# Nanobody replacements against a Nocardia GRAM domain-containing protein

The target was a GRAM domain-containing protein from Nocardia, possibly a single domain of the full protein.

Target sequence: MGLWIGSPELDASEKVIWQQLANRTQGGRAVGGRLYLTGARLLFVPNHLDALTGGKRWEVSLGQVRAVGRQSPDGGLFSGGLRTRLLIETDTGTELFVIGQLDEVIEILETAVPL

The binder was a nanobody (VHH) of 126 residues.

Starting design: QVQLVESGGGLVQAGGSLRLSCAASGRIFSFEIMGWYRQAPGKQRELVAAITSNGRTTYGDFVKGRFTISRGNAKNTVYLQMNSLSVEDTAVYYCAASTVVYDRRGTYDESDFQYWGQGTQVTVSS

Predicted complex (target, then binder):
């Protein structure tokens, strides 16, 4: 048993364009894992340990992404709320990620998302 | 409860200068964007200037280099230096801020701001 992050389980013709370690805000906790960008969607896959303790996968098609931005810290000690977070607004809701090199990440996502 | 408090407004002669200040009070750690809007009687509210947490600035077209927005050393404080004022600058000036910013374009619309001050009157006499 490894602590690696599981496969994003892509469609046969789907390729990963970019990926990076991130912590996804899930309620009052931060779930460690990896955020993937493909030609079709964004996916978050929790690391194995977080998945076993209730950390969930998340995905959205690129066509349902409404905005990419930044959320200022809000003081949440365990949710990642002490850091500026990546904000992804979608048709199904808002997602927050603690992720390194946020300026570069936003550039990548804005290039890929048809806004 | 978050409140934005403007100061520095008042009466000034055409060609003169004013410096507006805005500080936030209440339970907020930081804003991703702060800015200034103005509204003259009978007109729509319009963007004067905005500054993001990483220092990017945006100005309304009518500013034409006369105004400068800056962040203060104190957290959640913003200034507007207004030079070369004319009668057309007479308006209520509102501080605005948000904890979220979207990198869609180089412009901001009123709906991008979560918090608004009560406004400070600037009156420019000829």
């Amino acid at each position: 048993m490894g602590l690696w992050i599981g496969s994003p389980e892509l469609d046969a013709s789907e390729k990963v364009i970019w990926q990076q370690l991130a912590n996804r805000t899930q309620g009052g906790r931060a779930v460690g894992g990896r955020l993937y960008l493909t030609g079709a969607r964004l996916l978050f896959v929790p690391n194995h340990l977080d998945a076993l303790t209730g950390g969930k996968r998340w995905e959205v098609s690129l066509g349902q992404v409404r905005a990419v931005g930044r959320q200022s810290p809000d003081g949440g000690l365990f949710s990642g709320g002490l850091r500026t977070r990546l904000l992804i607004e979608t048709d199904t809701g808002t997602e927050l990620f603690v992720i390194g090199q946020l300026d570069e990440v936003i550039e990548i996502l804005e290039t890929a998302v048809p806004l | 409860q978050v409140q934005l408090v403007e100061s520095g407004g008042g009466l000034v002669q055409a060609g003169g200068s004013l410096r507006l200040s805005c500080a936030a009070s209440g339970r907020i750690f930081s804003f991703e964007i702060m800015g200034w809007y103005r509204q003259a009687p009978g007109k729509q509210r319009e963007l004067v200037a905005a500054i993001t947490s990483n220092g990017r600035t945006t100005y309304g077209d009518f500013v034409k280099g006369r105004f400068t927005i800056s962040r203060g050393n104190a957290k959640n404080t913003v200034y507007l230096q207004m030079n070369s004022l004319s009668v057309e600058d007479t308006a209520v000036y509102y501080c605005a801020a948000s904890t979220v910013v979207y990198d869609r374009r180089g412009t901001y619309d009123e709906s991008d701001f979560q918090y608004w001050g009560q406004g400070t009157q600037v009156t420019v006499s000829s």

The site centred on the target strand from Arg66 to Gln71 and the loop from Ser72 to Gly75. Nearby lay the target's strand residues Leu87 and Glu89 and its helical residues Asp103, Ile106 and Glu110. Numbering is sequential along each chain and follows no antibody scheme.

In the starting design, the binder's CDR3 loop ran alongside this stretch, its Thr99, Val101 and Asp103 forming backbone hydrogen bonds with target Ser72, Arg70 and Val68, respectively. Each round made a replacement in the incumbent, the best design so far. All structures and effects on binding came from a prediction model's assessment of the interface, and none was measured.

## Round 1: Asp103Tyr

Binder Asp103 touched target Ile106 and formed a salt bridge with Arg70, but also sat near the negatively charged Glu110. With tyrosine there, the model judged the design far more likely to bind, and it became the incumbent.

The tyrosine kept the backbone pairing, lay against target Val68, Gly69, Arg70 and Ile106, and hydrogen-bonded to Arg70. Among other shifts, binder Arg56 gained a salt bridge with target Glu110. The benefit probably combined broader packing with relief of charge repulsion.

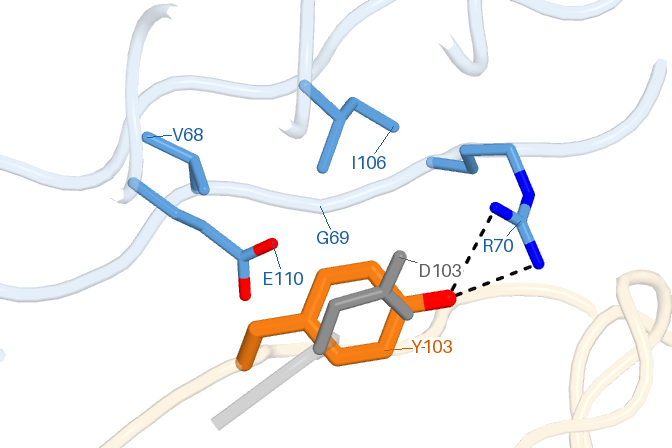
Asp103Tyr, with the old side chain in gray, the new one in orange, and target Val68, Gly69, Arg70, Ile106 and Glu110 in blue. Here and below, any dashes link polar atoms that lie close in one sampled model; only those that persist from model to model count as bonds in the text.

## Round 2: Tyr103Thr

Threonine replaced the binder's new tyrosine, which reached from the target strand to Ile106. Binding became less likely by the model's estimate, so Tyr103 stayed.

Threonine still touched target Ile106 and hydrogen-bonded to Glu110 and the Val68 backbone. However, packing along the strand and the salt bridge from binder Arg56 disappeared. The new polar contacts apparently could not make up for the ring.

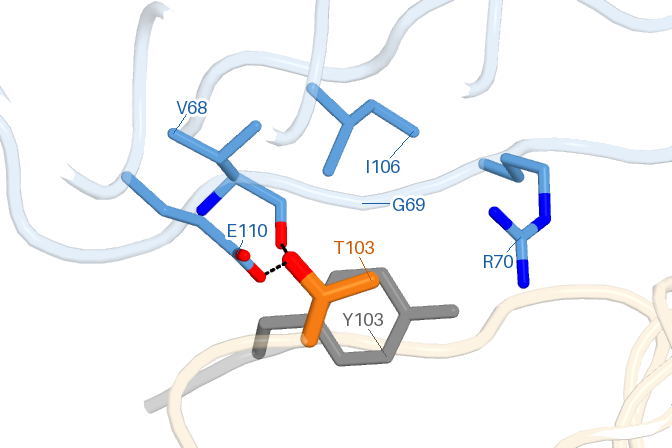
Tyr103Thr beside target Val68, Gly69, Arg70, Ile106 and Glu110.

## Round 3: Tyr102Leu

Binder Tyr102, in CDR3, rested against target Ala67, Leu87 and Glu89. The leucine variant was predicted to be about as likely to bind and was not carried forward.

Leucine reached the same residues, suggesting that a bulky aliphatic group could cover this partly nonpolar patch about as well as a ring.

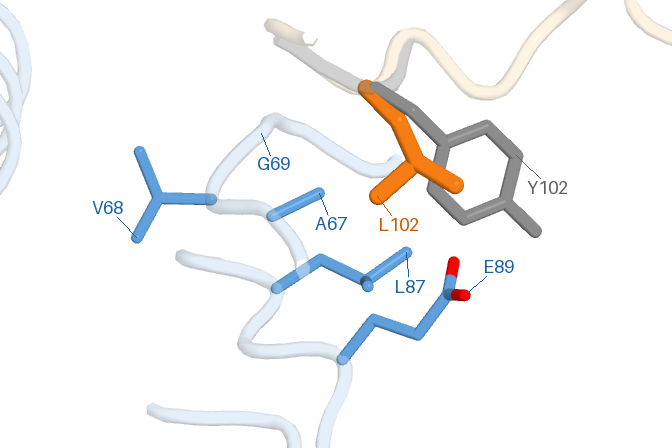
Tyr102Leu with target Ala67, Leu87 and Glu89.

## Round 4: Thr99Asn

Binder Thr99, which met target Ser72 through backbone hydrogen bonds, was changed to asparagine. The modelled likelihood of binding hardly moved, and the incumbent stood.

Those bonds persisted, although the one from binder Ser30 to target Ser72 was lost. Position 99 probably tolerated the replacement because it worked mainly through its backbone.

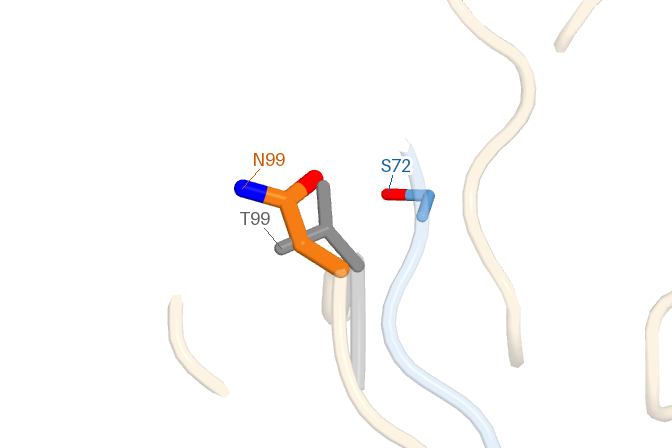
Thr99Asn next to target Ser72.

## Round 5: Tyr103Ser

Serine took the place of binder Tyr103, whose ring covered target Val68 through Arg70 and Ile106. The model rated this design less likely to bind, and it was set aside.

Like threonine, serine hydrogen-bonded to target Glu110 and the Val68 backbone, while binder Arg56 lost its salt bridge. It was probably too small to cover the patch.

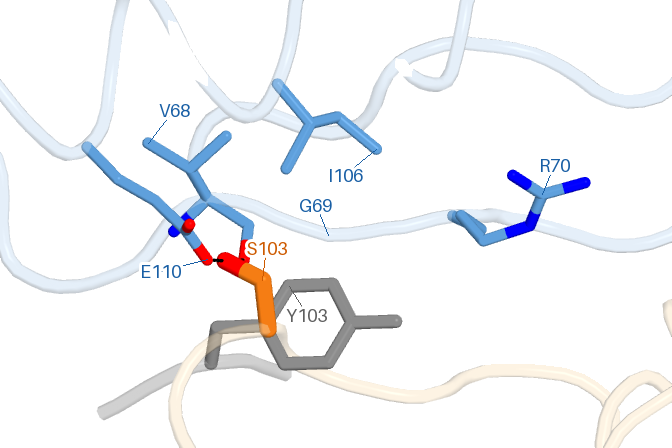
Tyr103Ser among target Val68, Arg70, Ile106 and Glu110.

## Round 6: Tyr103His

Binder Tyr103, which both packed along the strand and hydrogen-bonded to target Arg70, was exchanged for another aromatic residue, histidine. The result was less likely to bind, by the model, and tyrosine was retained.

Histidine kept the bond to target Arg70 and touched Gly69, Ile106 and Glu110, but no longer lay against Val68 or Arg70. The salt bridge from binder Arg56 survived, so its loss could not explain every setback at this position. The reach of the larger ring seemed a better explanation.

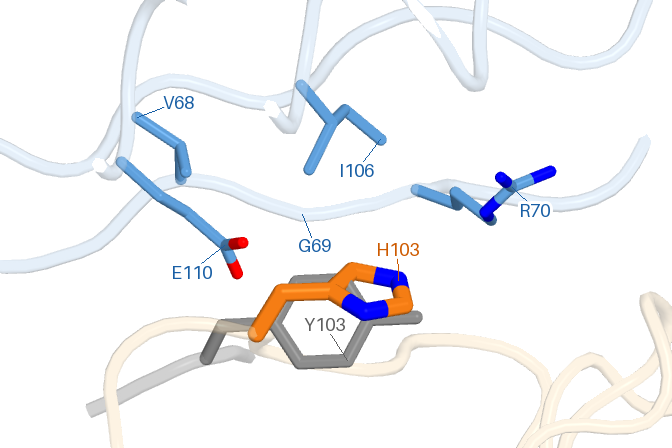
Tyr103His with target Val68, Gly69, Arg70, Ile106 and Glu110.

## Round 7: Tyr103Val

Valine put a branched, nonpolar side chain where binder Tyr103 had contacted the target strand and Ile106. The predicted chance of binding fell, leaving the incumbent in place.

Valine touched target Val68 and Glu110 but missed Gly69, Arg70 and Ile106, and the binder's Arg56 bridge was lost. Hydrophobic character alone appeared insufficient.

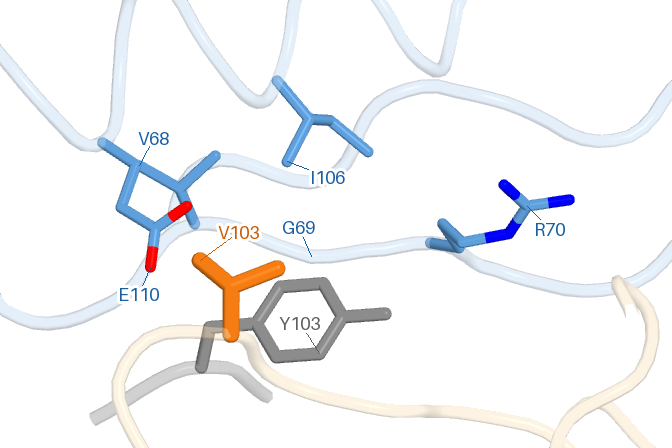
Tyr103Val near target Val68, Gly69, Arg70, Ile106 and Glu110.

## Round 8: Glu32Asn

Binder Glu32, in CDR1, lay against target Arg70, Gln71 and Ser72 and could form a salt bridge with Arg70. Asparagine made the design far less likely to bind in the model's view, so glutamate stayed.

The model could not place this variant reliably, leaving no new contacts to interpret. Losing the charge and reach that suited target Arg70 was a plausible but unconfirmed cause.

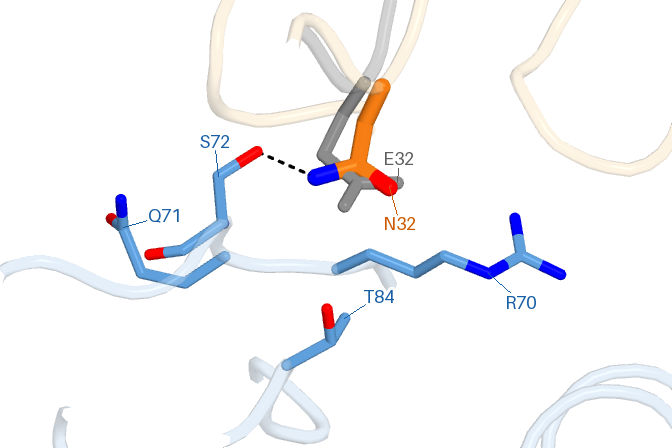
Glu32Asn with target Arg70, Gln71, Ser72 and Thr84.

## Round 9: Tyr103Ala

Binder Tyr103, spanning target Val68, Gly69, Arg70 and Ile106, was replaced with alanine. By the model, the variant was less likely to bind, and it was dropped.

The backbone still paired with target Val68, but alanine otherwise touched only Glu110, and binder Arg56 again lost its bridge. This suggested that the tyrosine side chain added something beyond removing the original negative charge.

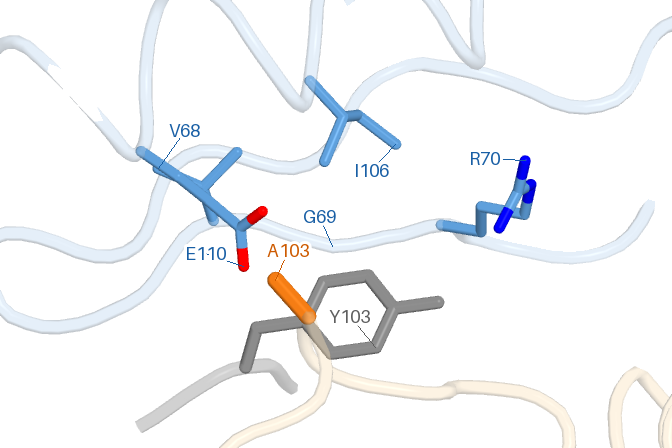
Tyr103Ala beside target Val68, Arg70, Ile106 and Glu110.

## Round 10: Ser30Asn

In CDR1, binder Ser30 hydrogen-bonded through its backbone to target Ser72. Asparagine left the computed likelihood of binding essentially unchanged and was not adopted.

The same bond formed, and the longer side chain found no new partner, which was consistent with the neutral result.

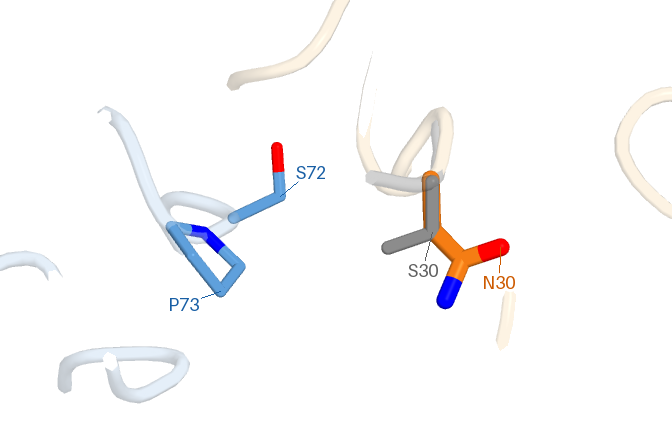
Ser30Asn alongside target Ser72 and Pro73.

## Round 11: Tyr103Asn

Asparagine was substituted for binder Tyr103 at its contact with the target strand and Ile106. The model found binding far less likely, and the incumbent was kept.

Asparagine touched target Ile106 and hydrogen-bonded to Glu110, but the strand packing and the binder's Arg56 bridge were gone. Loss of the ring probably mattered again, though the contacts did not explain why the penalty exceeded threonine's.

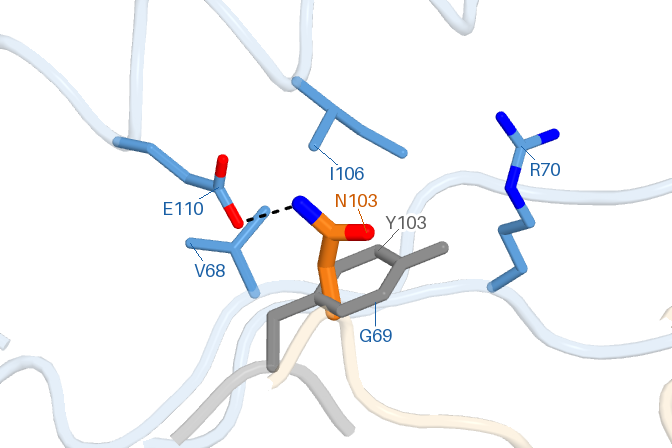
Tyr103Asn with target Val68, Gly69, Arg70, Ile106 and Glu110.

## Round 12: Val101Tyr

Binder Val101 paired its backbone with target Arg70 and also nestled against that residue. A tyrosine here was less likely to bind, according to the model, so valine remained.

The backbone bond held, but the packing against target Arg70 vanished, as did the binder's Arg56 bridge. The ring may have fitted poorly in a space suited to a compact side chain.

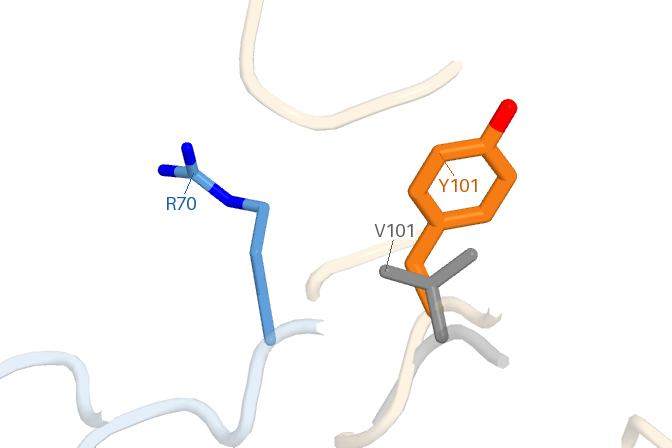
Val101Tyr next to target Arg70.

## Round 13: Ser30Gly

Glycine replaced binder Ser30, whose contact was a backbone hydrogen bond to target Ser72. The model considered this design more likely to bind, and it became the incumbent, carrying Asp103Tyr as well.

Gly30 kept the bond, while binder Arg27 gained hydrogen bonds to target Ser72 and the Pro73 backbone. Glycine allows backbone angles that other residues disfavor, which may have let CDR1 settle against the target loop.

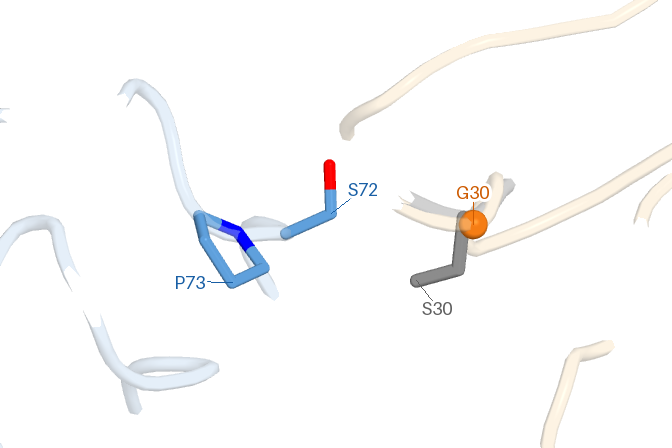
Ser30Gly alongside target Ser72 and Pro73.

## Round 14: Val101Glu

Binder Val101, lying against the positively charged target Arg70, was changed to glutamate. Compared with the new incumbent, the variant was predicted to be less likely to bind and was not kept.

Glutamate formed a salt bridge with target Arg70 but gave up valine's packing, and binder Gly30, Asn54 and Arg56 lost contacts. As with tyrosine, the snug nonpolar fit of valine seemed to be worth more than what replaced it.

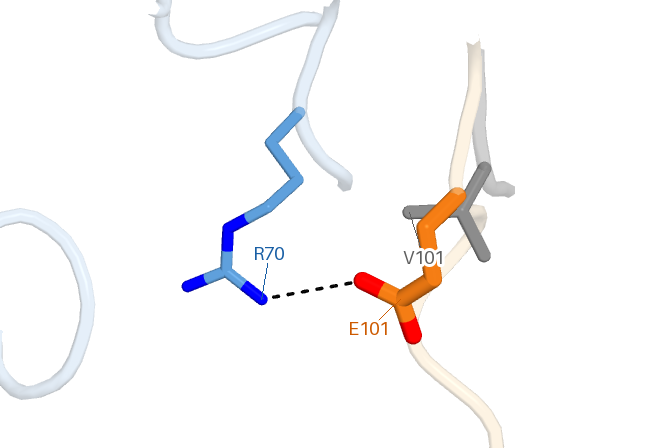
Val101Glu next to target Arg70.

## Round 15: Tyr102Asp

Aspartate replaced binder Tyr102 over target Ala67, Leu87 and Glu89. Binding became far less likely by the model's reckoning, and tyrosine stayed.

Aspartate touched target Ala67 and hydrogen-bonded to the Val68 backbone, but no longer reached Leu87 or Glu89. Binder Arg104 lost its salt bridge with target Glu89, and binder Arg105 its contact with target Leu115. Since leucine had been tolerated, the likely problem was a short, charged group on a partly nonpolar patch beside an acidic residue.

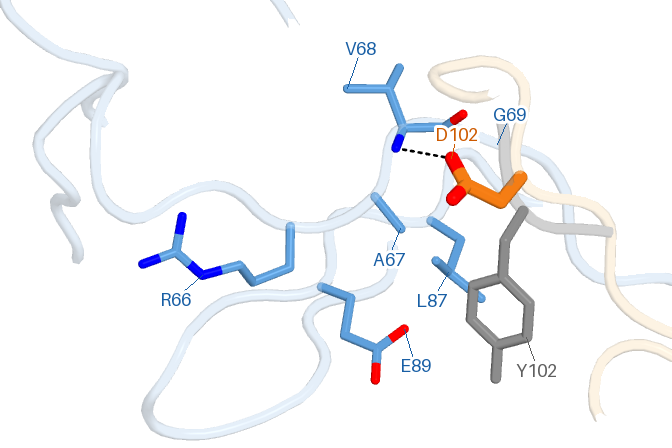
Tyr102Asp with target Ala67, Val68, Leu87 and Glu89.

## Round 16: Asn54Asp

Binder Asn54, in CDR2, touched target Arg70. With aspartate, the design was about equally likely to bind in the model, and the incumbent did not change.

Aspartate added a salt bridge with target Arg70 but also sat close to the target's own Asp103. Attraction and repulsion may have roughly cancelled.

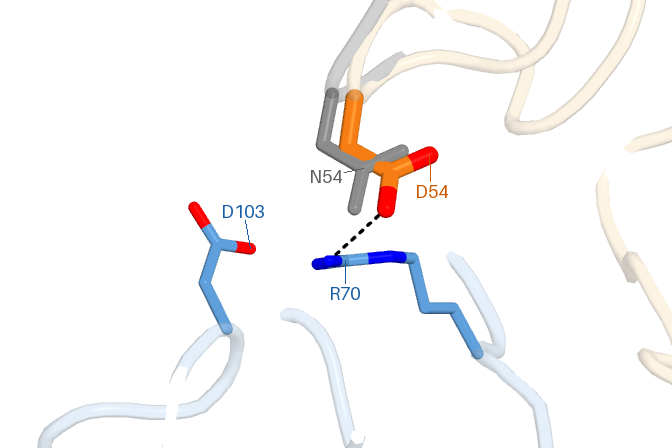
Asn54Asp near target Arg70 and Asp103.

## Round 17: Val100Ile

Binder Val100, which contacted target Gln71, was lengthened to isoleucine. The model saw little difference in the likelihood of binding, so valine was retained.

Isoleucine reached target Leu87 as well as Gln71. Binder Glu32, Ser53 and Tyr103 gained contacts with target Arg70, while binder Asn54 lost its own. The contacts did not explain why these additions brought no clear benefit.

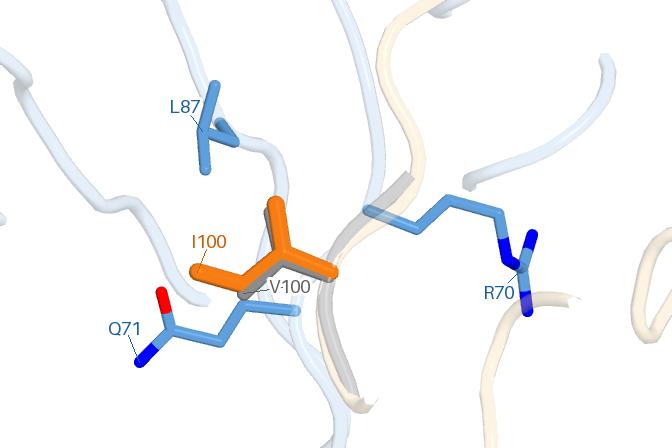
Val100Ile with target Arg70, Gln71 and Leu87.

## The final design: Ser30Gly/Asp103Tyr

The best design overall carried Ser30Gly/Asp103Tyr. By the model, it was far more likely to bind than the starting design, although its interface was predicted with only moderate confidence.

Final sequence: QVQLVESGGGLVQAGGSLRLSCAASGRIFGFEIMGWYRQAPGKQRELVAAITSNGRTTYGDFVKGRFTISRGNAKNTVYLQMNSLSVEDTAVYYCAASTVVYYRRGTYDESDFQYWGQGTQVTVSS

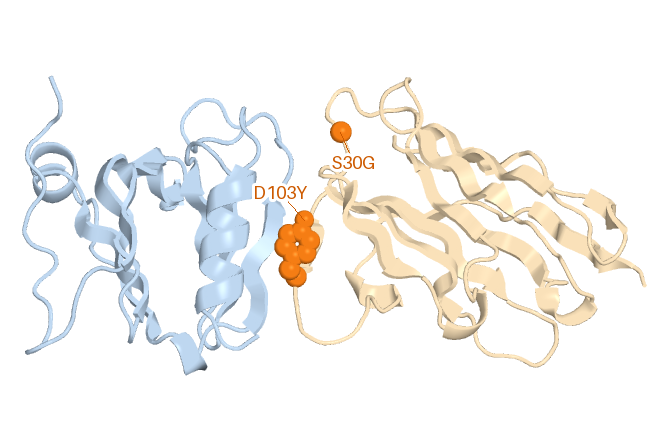
The whole final complex, with the target in pale blue, the binder in pale orange and the Ser30Gly/Asp103Tyr replacements as orange spheres.

## What this target wants from a binder

The predictions favored a CDR3 whose backbone paired with target Val68, Arg70 and Ser72, with side chains fitted to the surface alongside. Binder position 103 did best with tyrosine, which covered target Val68, Gly69 and Ile106 in the final design. Position 102 suited a bulky, largely nonpolar residue, either tyrosine or leucine, and position 101 suited compact valine. Positions 99 and 100 tolerated the modest replacements tried.

Around this core, the predictions favored glutamate at binder position 32, beside target Arg70, and glycine at position 30, with Arg27 reaching the target loop. Binder Arg56 and Arg104 complemented target Glu110 and Glu89, respectively, though none of these arginines was itself varied.

The choices to avoid, by the model, were smaller residues at binder position 103, especially aspartate and asparagine, along with aspartate at 102, asparagine at 32, and tyrosine or glutamate at 101. Along the target strand, a new hydrogen bond or salt bridge did not appear to repay the loss of well-fitted packing.